# Substitutions in a nanobody designed against a Burkholderiales esterase

Target esterase: MSETLSRRRHGRSHHGAMRIDSTVPQGFLPSDLDEGFLVHVGPLYMRPHRKESREFVLALRAGAQHANRYGVVHGGLLATLADTAIGANLARTGAGSSVDTTLTVNLTLNYIAGAQVGDWIEAHVRLVKGHGRVRFGECDVVCGEKLLVQASASFYVPAPR

Starting nanobody, numbered sequentially along the chain: EVQLVESGGGLVQPGGSLRLSCAASGRTFSTSSMAWYRQAPGKGRELVAGINHEDWTLYADSVKGRFTISRDNAKNTLYLQMNSLRPEDTAVYYCAALDDSSSGSTTRGTTSKYYWGQGTLVTVSS

Here is the predicted structure of the unmutated complex.
């Protein structure tokens, strides 16, 4: 089956059903990161980084909406995935109180390889140990064994309200 | 192929509790990610809670601390315990299962399918 047929099945989700027509690897759940801008990026998926970890992997299946007319995934999409993954992991691991209040201060990316429509793309986060209101993290954005982006970031994490 | 049948919906007063069940049949229950979704009148279907094959759980912010997802692999049953119910929890609740046919990296084209139950109505009257 061609990618075109698979994408047509994705379009049928407009009938109100929560159908997902593409492959989702074992262990992933649909993400609760599904409001605002991220509705347009998603659907997003998450699984624990390792068994019983509070840290999680954030992932998506690349679709036509993420790519140019040649099926090459936009670097901005990969940046968004890295940014969201680091920020959400900081919020969930007790650095702060919520994803909504974690603010990107710096995001630096090295683009290593491209992705194509249909690729399953995972953001694997490594938080830098520390304390205080400015926190640091790293992220490898991958497709299978292929490294797409190396990212590093700093975030401001306000005290819980 | 997976069949899902929800039960346990009904009318309950605000502050009350209800436990939903989802009976599953099929070969992949114990290895599947499972979820509860809900759909209020005039709104889209939204994730309520999820649980993967290793019992990792995820909750929507609106239900954290009030709802608990669990499963019993011996009974092939998914549960949603709903406490401290509010009128805004009124919706049709759907059980969903992801039938993951691949656990490893492959070339493109490995397909997973979500299975849906028929839904069970929960009404929380103010």

All structures and binding changes were computed predictions, not laboratory measurements.

## Contacts along the target's Thr23–Pro30 loop

Step 1 introduced G50A in CDR2, where the binder's Gly50 had grazed target Leu29. The modeled complex suggested looser binding than for the starting sequence, which remained the parent. Ala50 pressed against target Leu29 and Pro30, so even a methyl group may have crowded this loop.

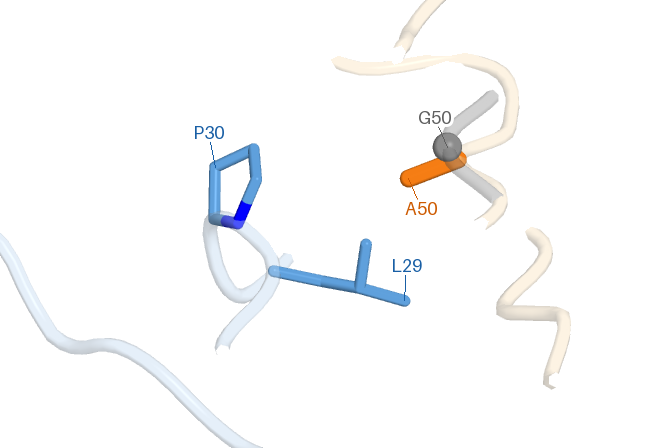
G50A beside target Leu29 and Pro30, with the old side chain gray, the new one orange and target residues blue. The close-ups each come from a single predicted structure, whose polar contacts are dashed; the text follows the consensus of the predictions, so the two can differ.

Step 2 made S33L/T111Q/Y114I. Ser33 had hydrogen-bonded to the target's Phe28 backbone, Thr111 had brushed its Asp21 and Thr23, and Tyr114 had rested on its Pro30. The variant was predicted to bind far less potently than the parent sequence. No reliable complex emerged, and no single substitution could be blamed.

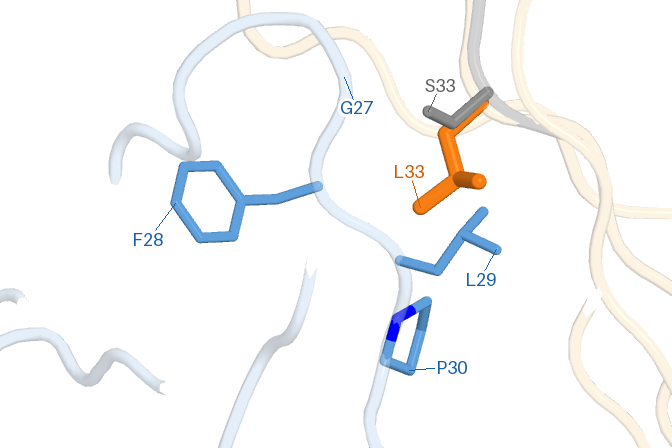
S33L overlaid on the parent pose, near target Gly27–Pro30.

Step 3, D100T, changed a CDR3 residue lying against target Gln26. It was predicted to make a tighter binder and was carried forward. Thr100 kept that contact, while binder Leu98 reached target Tyr45 and binder Arg108 formed a salt bridge with target Asp119. A neutral, β-branched residue may have helped CDR3 settle onto the surface.

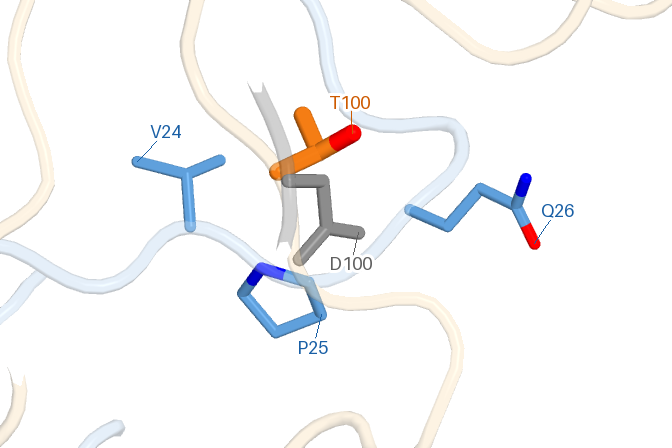
D100T beside target Val24, Pro25 and Gln26.

## CDR3 and the surface around target Arg61

Step 4 introduced D99E/T106V/T107R. Asp99 had grazed target Val24, Thr106 had skimmed target Pro25, Arg61, Trp120 and Gly144, and the Thr107 backbone had hydrogen-bonded to target Arg61. Computed binding improved, and the variant became the parent sequence. Glu99 lay against target Thr23 and paired its backbone with that of target Val24. Val106 made no lasting contact, Arg107 kept the backbone bond, and Leu98 gained target Pro30. Closer backbone pairing may have helped, although no substitution was tested alone.

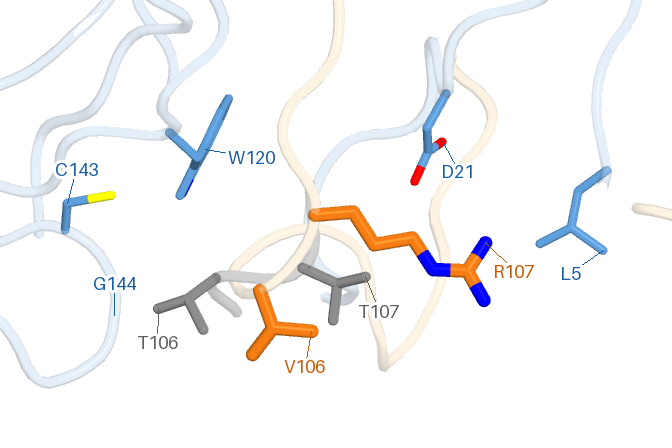
T107R and T106V with target Asp21, Trp120 and Gly144.

Step 5 combined E54D/S112P. Glu54 in CDR2 had lacked a stable partner, and Ser112 had only brushed target Ser22, Thr23, Val24 and Tyr45. The predicted effect on binding was favorable, and both substitutions were retained. Asp54 formed a salt bridge with target Lys51, and Pro112 nestled against target Val24, Tyr45 and Arg61. Thr110 gained contact with target Ser22 and a backbone hydrogen bond to target Arg61, while Thr100 lost contact with target Val24. Charge pairing, a stiffer CDR3 or both could have accounted for the gain.

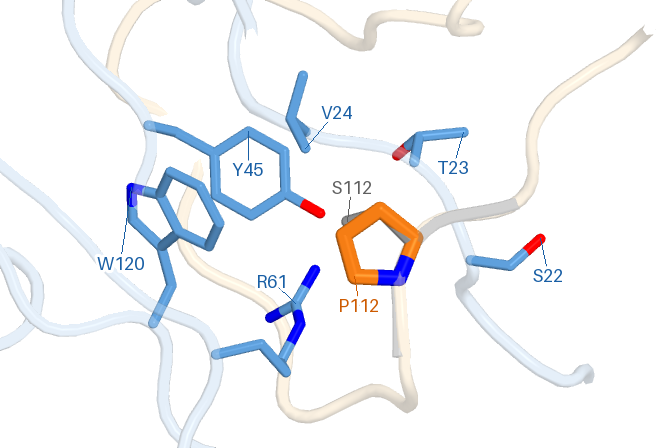
S112P among target Val24, Tyr45 and Arg61.

Step 6 made S103G/S105T/G109M. Ser103 had made no steady contact, Ser105 had grazed target Pro25, and Gly109 had shared a backbone hydrogen bond with target Gly118. Predicted affinity declined sharply. The pose shifted, with Met109 lying against target Asp21, Ser22 and Arg61, and neither Gly103 nor Thr105 engaged. Arg108 lost its packing against target Gln116 and Gly118, and Leu98 left target Pro30. A bulky residue at 109 may have displaced the loop.

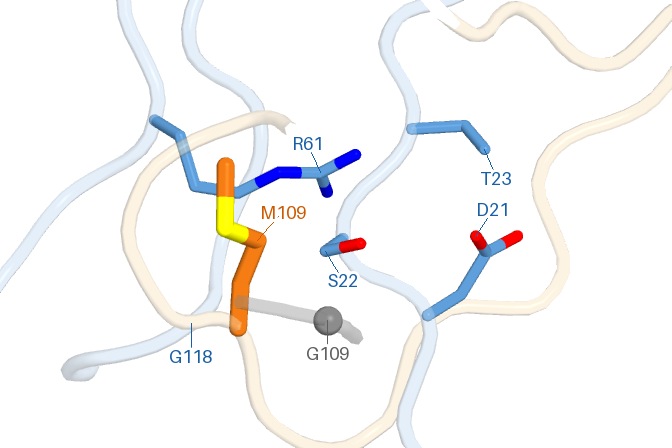
G109M with target Asp21, Ser22, Arg61 and Gly118.

Step 7 introduced H53Y/L98M/R107D. His53 had touched target Gln26, Leu98 had sat among target Val24, Pro30 and Tyr45, and the Arg107 backbone had bonded to target Arg61. The model suggested much looser binding than for the parent sequence. Tyr53 added target Gly27, Met98 exchanged target Pro30 for Phe28 and Leu29, Asp107 kept the backbone bond, and Thr110 lost target Ser22. These modest changes did not explain so large a decline.

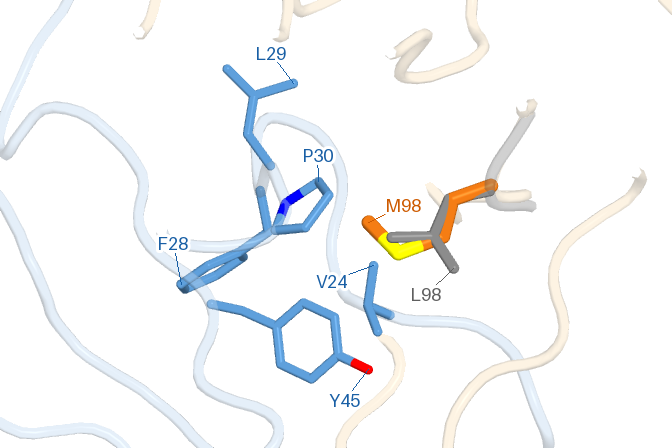
L98M among target Val24, Phe28, Leu29, Pro30 and Tyr45.

## CDR2 and the neighboring binder loops

Step 8 made N52D/S105Y. Asn52 had contacted target Gly27 and Leu29, hydrogen-bonding to the former's backbone, and Ser105 had skimmed target Pro25. The pair was predicted to render binding far less potent. The nanobody could not be placed reliably. Aspartate lacks the amide's hydrogen-bond donor, a plausible cause, but the bulk of Tyr105 could also have mattered.

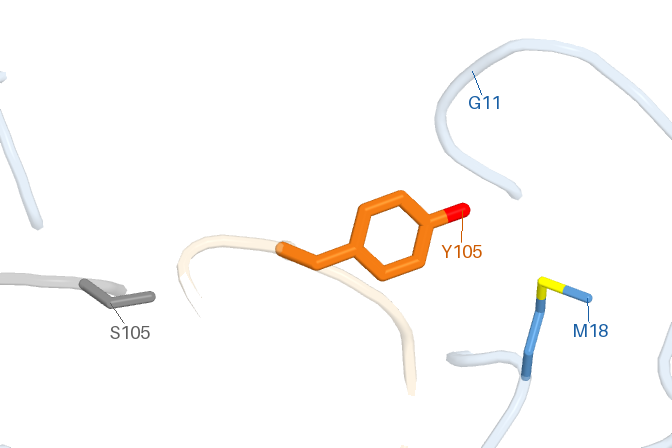
S105Y overlaid on the parent pose, near target Gly11 and Met18.

Step 9 combined W56E/Y59K/T110W. Trp56 had covered target Leu29, Met46, Arg47 and Pro48, and Tyr59 had grazed target Asp32. Thr110 had lain against target Ile20 and Ser22, with backbone hydrogen bonds to target Asp21 and Arg61. The prediction was for a far looser binder. No dependable pose remained, perhaps because a charge replaced the ring on a largely nonpolar patch, or because Trp110 did not fit.

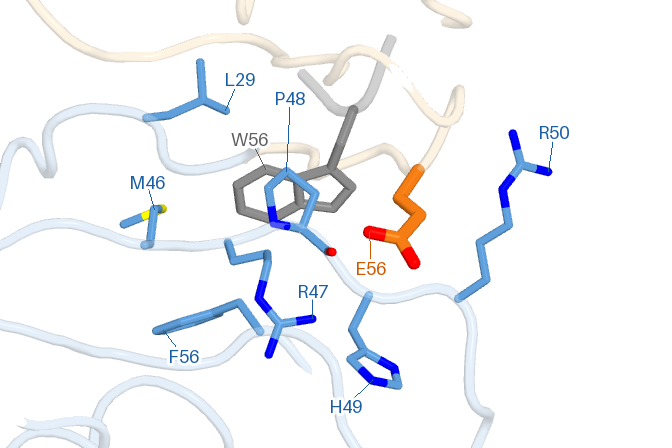
W56E with target Leu29, Met46, Arg47 and Pro48.

Step 10 introduced G50K/Y59D/T100L. Gly50 and Tyr59 had lightly touched target Leu29 and Asp32, respectively, and Thr100 had rested on target Gln26. Computed binding deteriorated greatly. The complex was too uncertain to assign contacts. Crowding by Lys50 would be consistent with step 1, although its effect was not isolated.

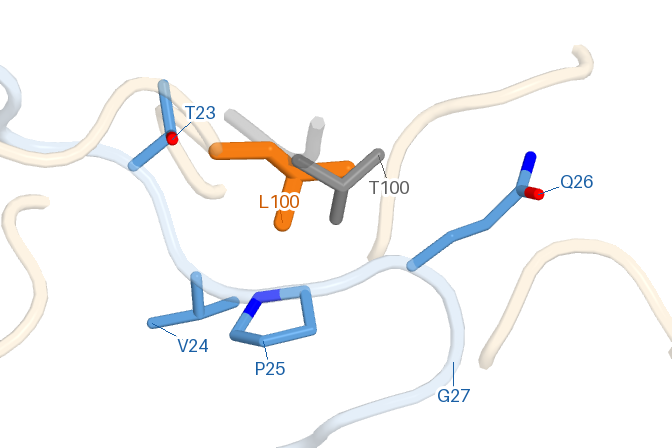
T100L overlaid on the parent pose, along target Thr23–Gly27.

Step 11 made S102Q/Y114D in CDR3, where Ser102 had brushed target Gln26 and Tyr114 had covered target Pro30. The modeled effect on binding was unfavorable. Gln102 stayed marginal and Asp114 disengaged, although Thr100 regained target Val24. Loss of aromatic packing against the proline seemed the likelier cause.

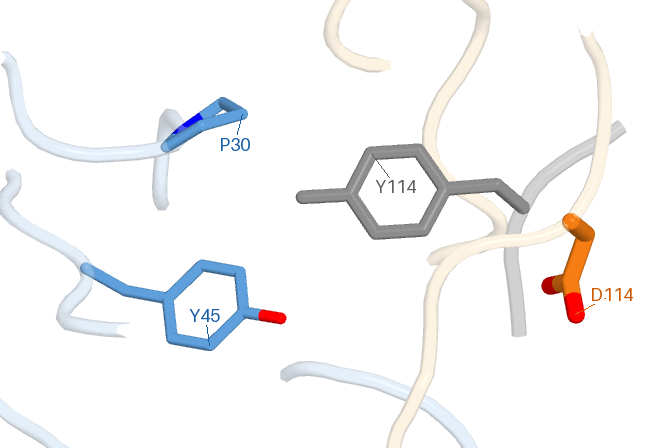
Y114D near target Pro30 and Tyr45.

Step 12, Y59R, replaced a residue that had only grazed target Asp32. Predicted affinity held about steady, and the parent sequence was kept. Arg59 remained peripheral, forming no salt bridge with that aspartate, while Val106 gained target Trp120. Position 59 apparently contributed little.

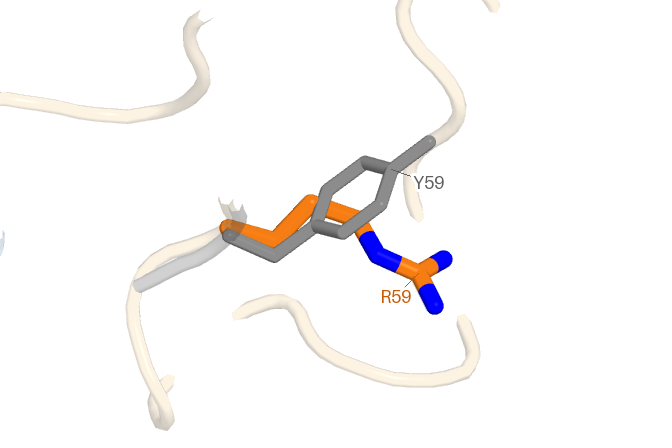
Y59R, with no target residue close enough to be drawn.

Step 13 made S33L/W56R. Ser33 in CDR1 had bonded to the target's Phe28 backbone, and Trp56 had spanned target Leu29 and Met46–Pro48. Modeling suggested much weaker binding than for the parent sequence. No credible pose was found. As in steps 2 and 9, losing the serine hydroxyl or the tryptophan ring may have been costly, but neither was tested alone.

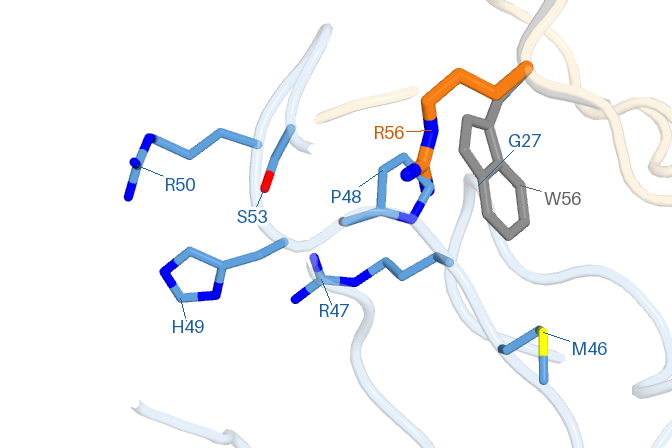
W56R overlaid on the parent pose, near target Met46, Arg47 and Pro48.

Step 14 introduced G50V/D54S/E99F. Gly50 had skimmed target Leu29, Asp54 had paired with target Lys51, and Glu99 had engaged target Thr23 and Val24. The variant was expected to bind far less potently. Its placement was unresolved, and crowding at 50, removal of the salt bridge or bulk at 99 could each have contributed.

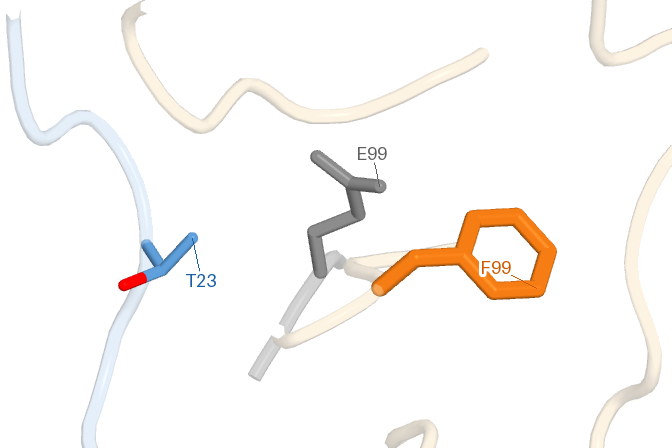
E99F overlaid on the parent pose, beside target Thr23.

Step 15 made R107L/P112K. The Arg107 backbone had bonded to target Arg61, and Pro112 had fitted against target Val24, Tyr45 and Arg61. A much looser binder was predicted. Leu107 merely brushed target Thr23, and Lys112 offered a backbone hydrogen bond to target Ser22 in place of the proline's packing. Thr31 gained a backbone bond to target Gln26, but the Asp54 salt bridge broke, Leu98 left target Pro30 and Arg108 left target Gln116. Such scattered losses suggested that CDR3 had been helping to seat the whole nanobody.

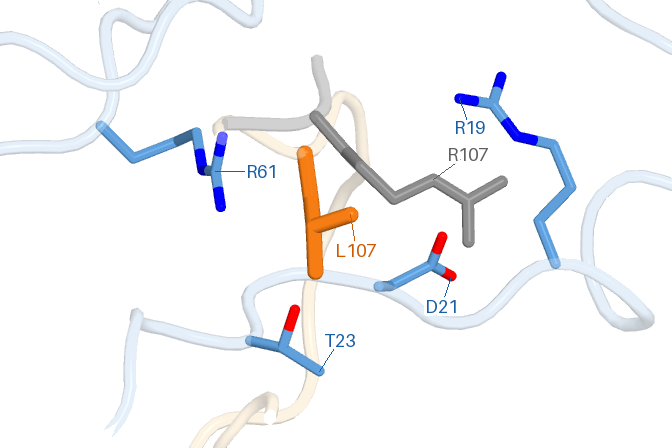
R107L with target Arg19, Asp21, Thr23 and Arg61.

## CDR2 against target Gly27–Asp32

Step 16, N52V, replaced the amide that had bonded to the target's Gly27 backbone and touched its Leu29. Computed binding deteriorated severely relative to the parent sequence. The nanobody adopted a different pose, with Val52 against target Met46 and Pro48. Neither valine nor the aspartate of step 8 could donate a side-chain hydrogen bond, suggesting that this bond anchored CDR2.

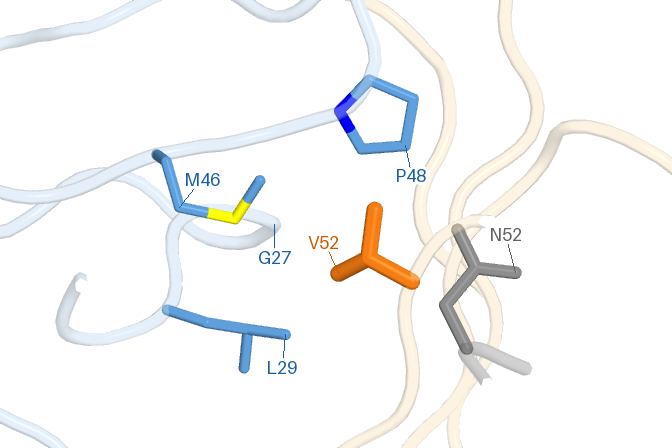
N52V with target Gly27, Leu29, Met46 and Pro48.

Step 17 made G50V alone, at the glycine bordering target Leu29. The predicted effect on binding was strongly unfavorable. No reliable complex was obtained. Together with the milder penalty for alanine, this implied that crowding grew with side-chain size.

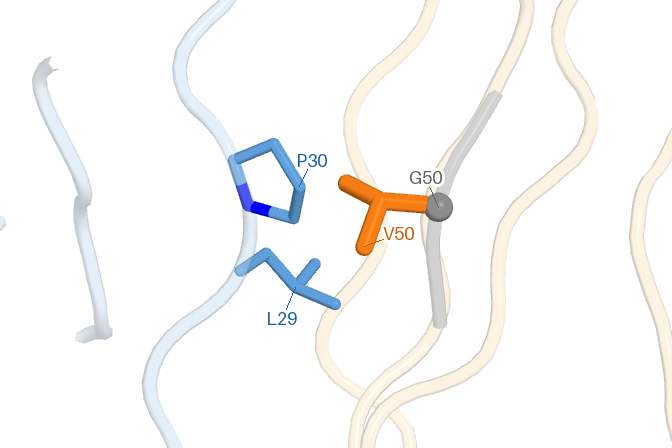
G50V overlaid on the parent pose, beside target Leu29 and Pro30.

Step 18, L58N, changed a residue resting on target Ser31, Asp32 and Met46. Predicted affinity was essentially unchanged, and the substitution was not retained. Asn58 touched target Leu29 and hydrogen-bonded to the target's Pro30 backbone, which may have offset the lost packing.

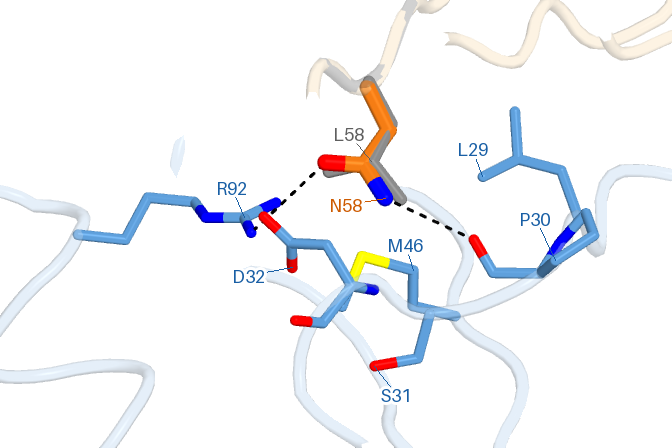
L58N among target Leu29–Asp32 and Met46.

## The whole interface

The best design carried E54D/D99E/D100T/T106V/T107R/S112P, from steps 3, 4 and 5, and was predicted to bind far better than the starting nanobody.

Its sequence: EVQLVESGGGLVQPGGSLRLSCAASGRTFSTSSMAWYRQAPGKGRELVAGINHDDWTLYADSVKGRFTISRDNAKNTLYLQMNSLRPEDTAVYYCAALETSSSGSVRRGTTPKYYWGQGTLVTVSS

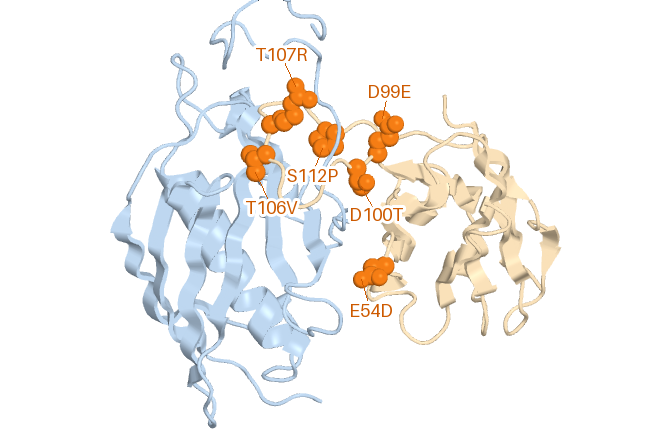
The final complex, with the target pale blue, the binder pale orange and side chains that differ from the start as orange spheres.

The predictions favored a binder that followed the target's Ile20–Pro30 loop closely. In CDR2, the clearest preferences were for glycine at 50 and a hydrogen-bonding asparagine at 52. Combined substitutions also supported a small hydroxyl at 33, a large aromatic at 56 over target Leu29 and Met46–Pro48, and aspartate at 54 facing target Lys51.

In CDR3, threonine was favored over aspartate at 100. Less directly, the results supported Leu98, Pro112 and Tyr114 on the patch formed by target Val24, Pro30 and Tyr45, along with compact residues at 109 and 110. The modeled loop was held by backbone hydrogen bonds from binder positions 99, 101, 107, 109, 110 and 113, and by Arg108 pairing with target Asp119.

Binder positions 58 and 59 tolerated asparagine and arginine, respectively, without benefit. The predictions argued against adding bulk at 50 or removing the amide at 52 and, less certainly, against placing charges at the packing positions 56, 112 and 114.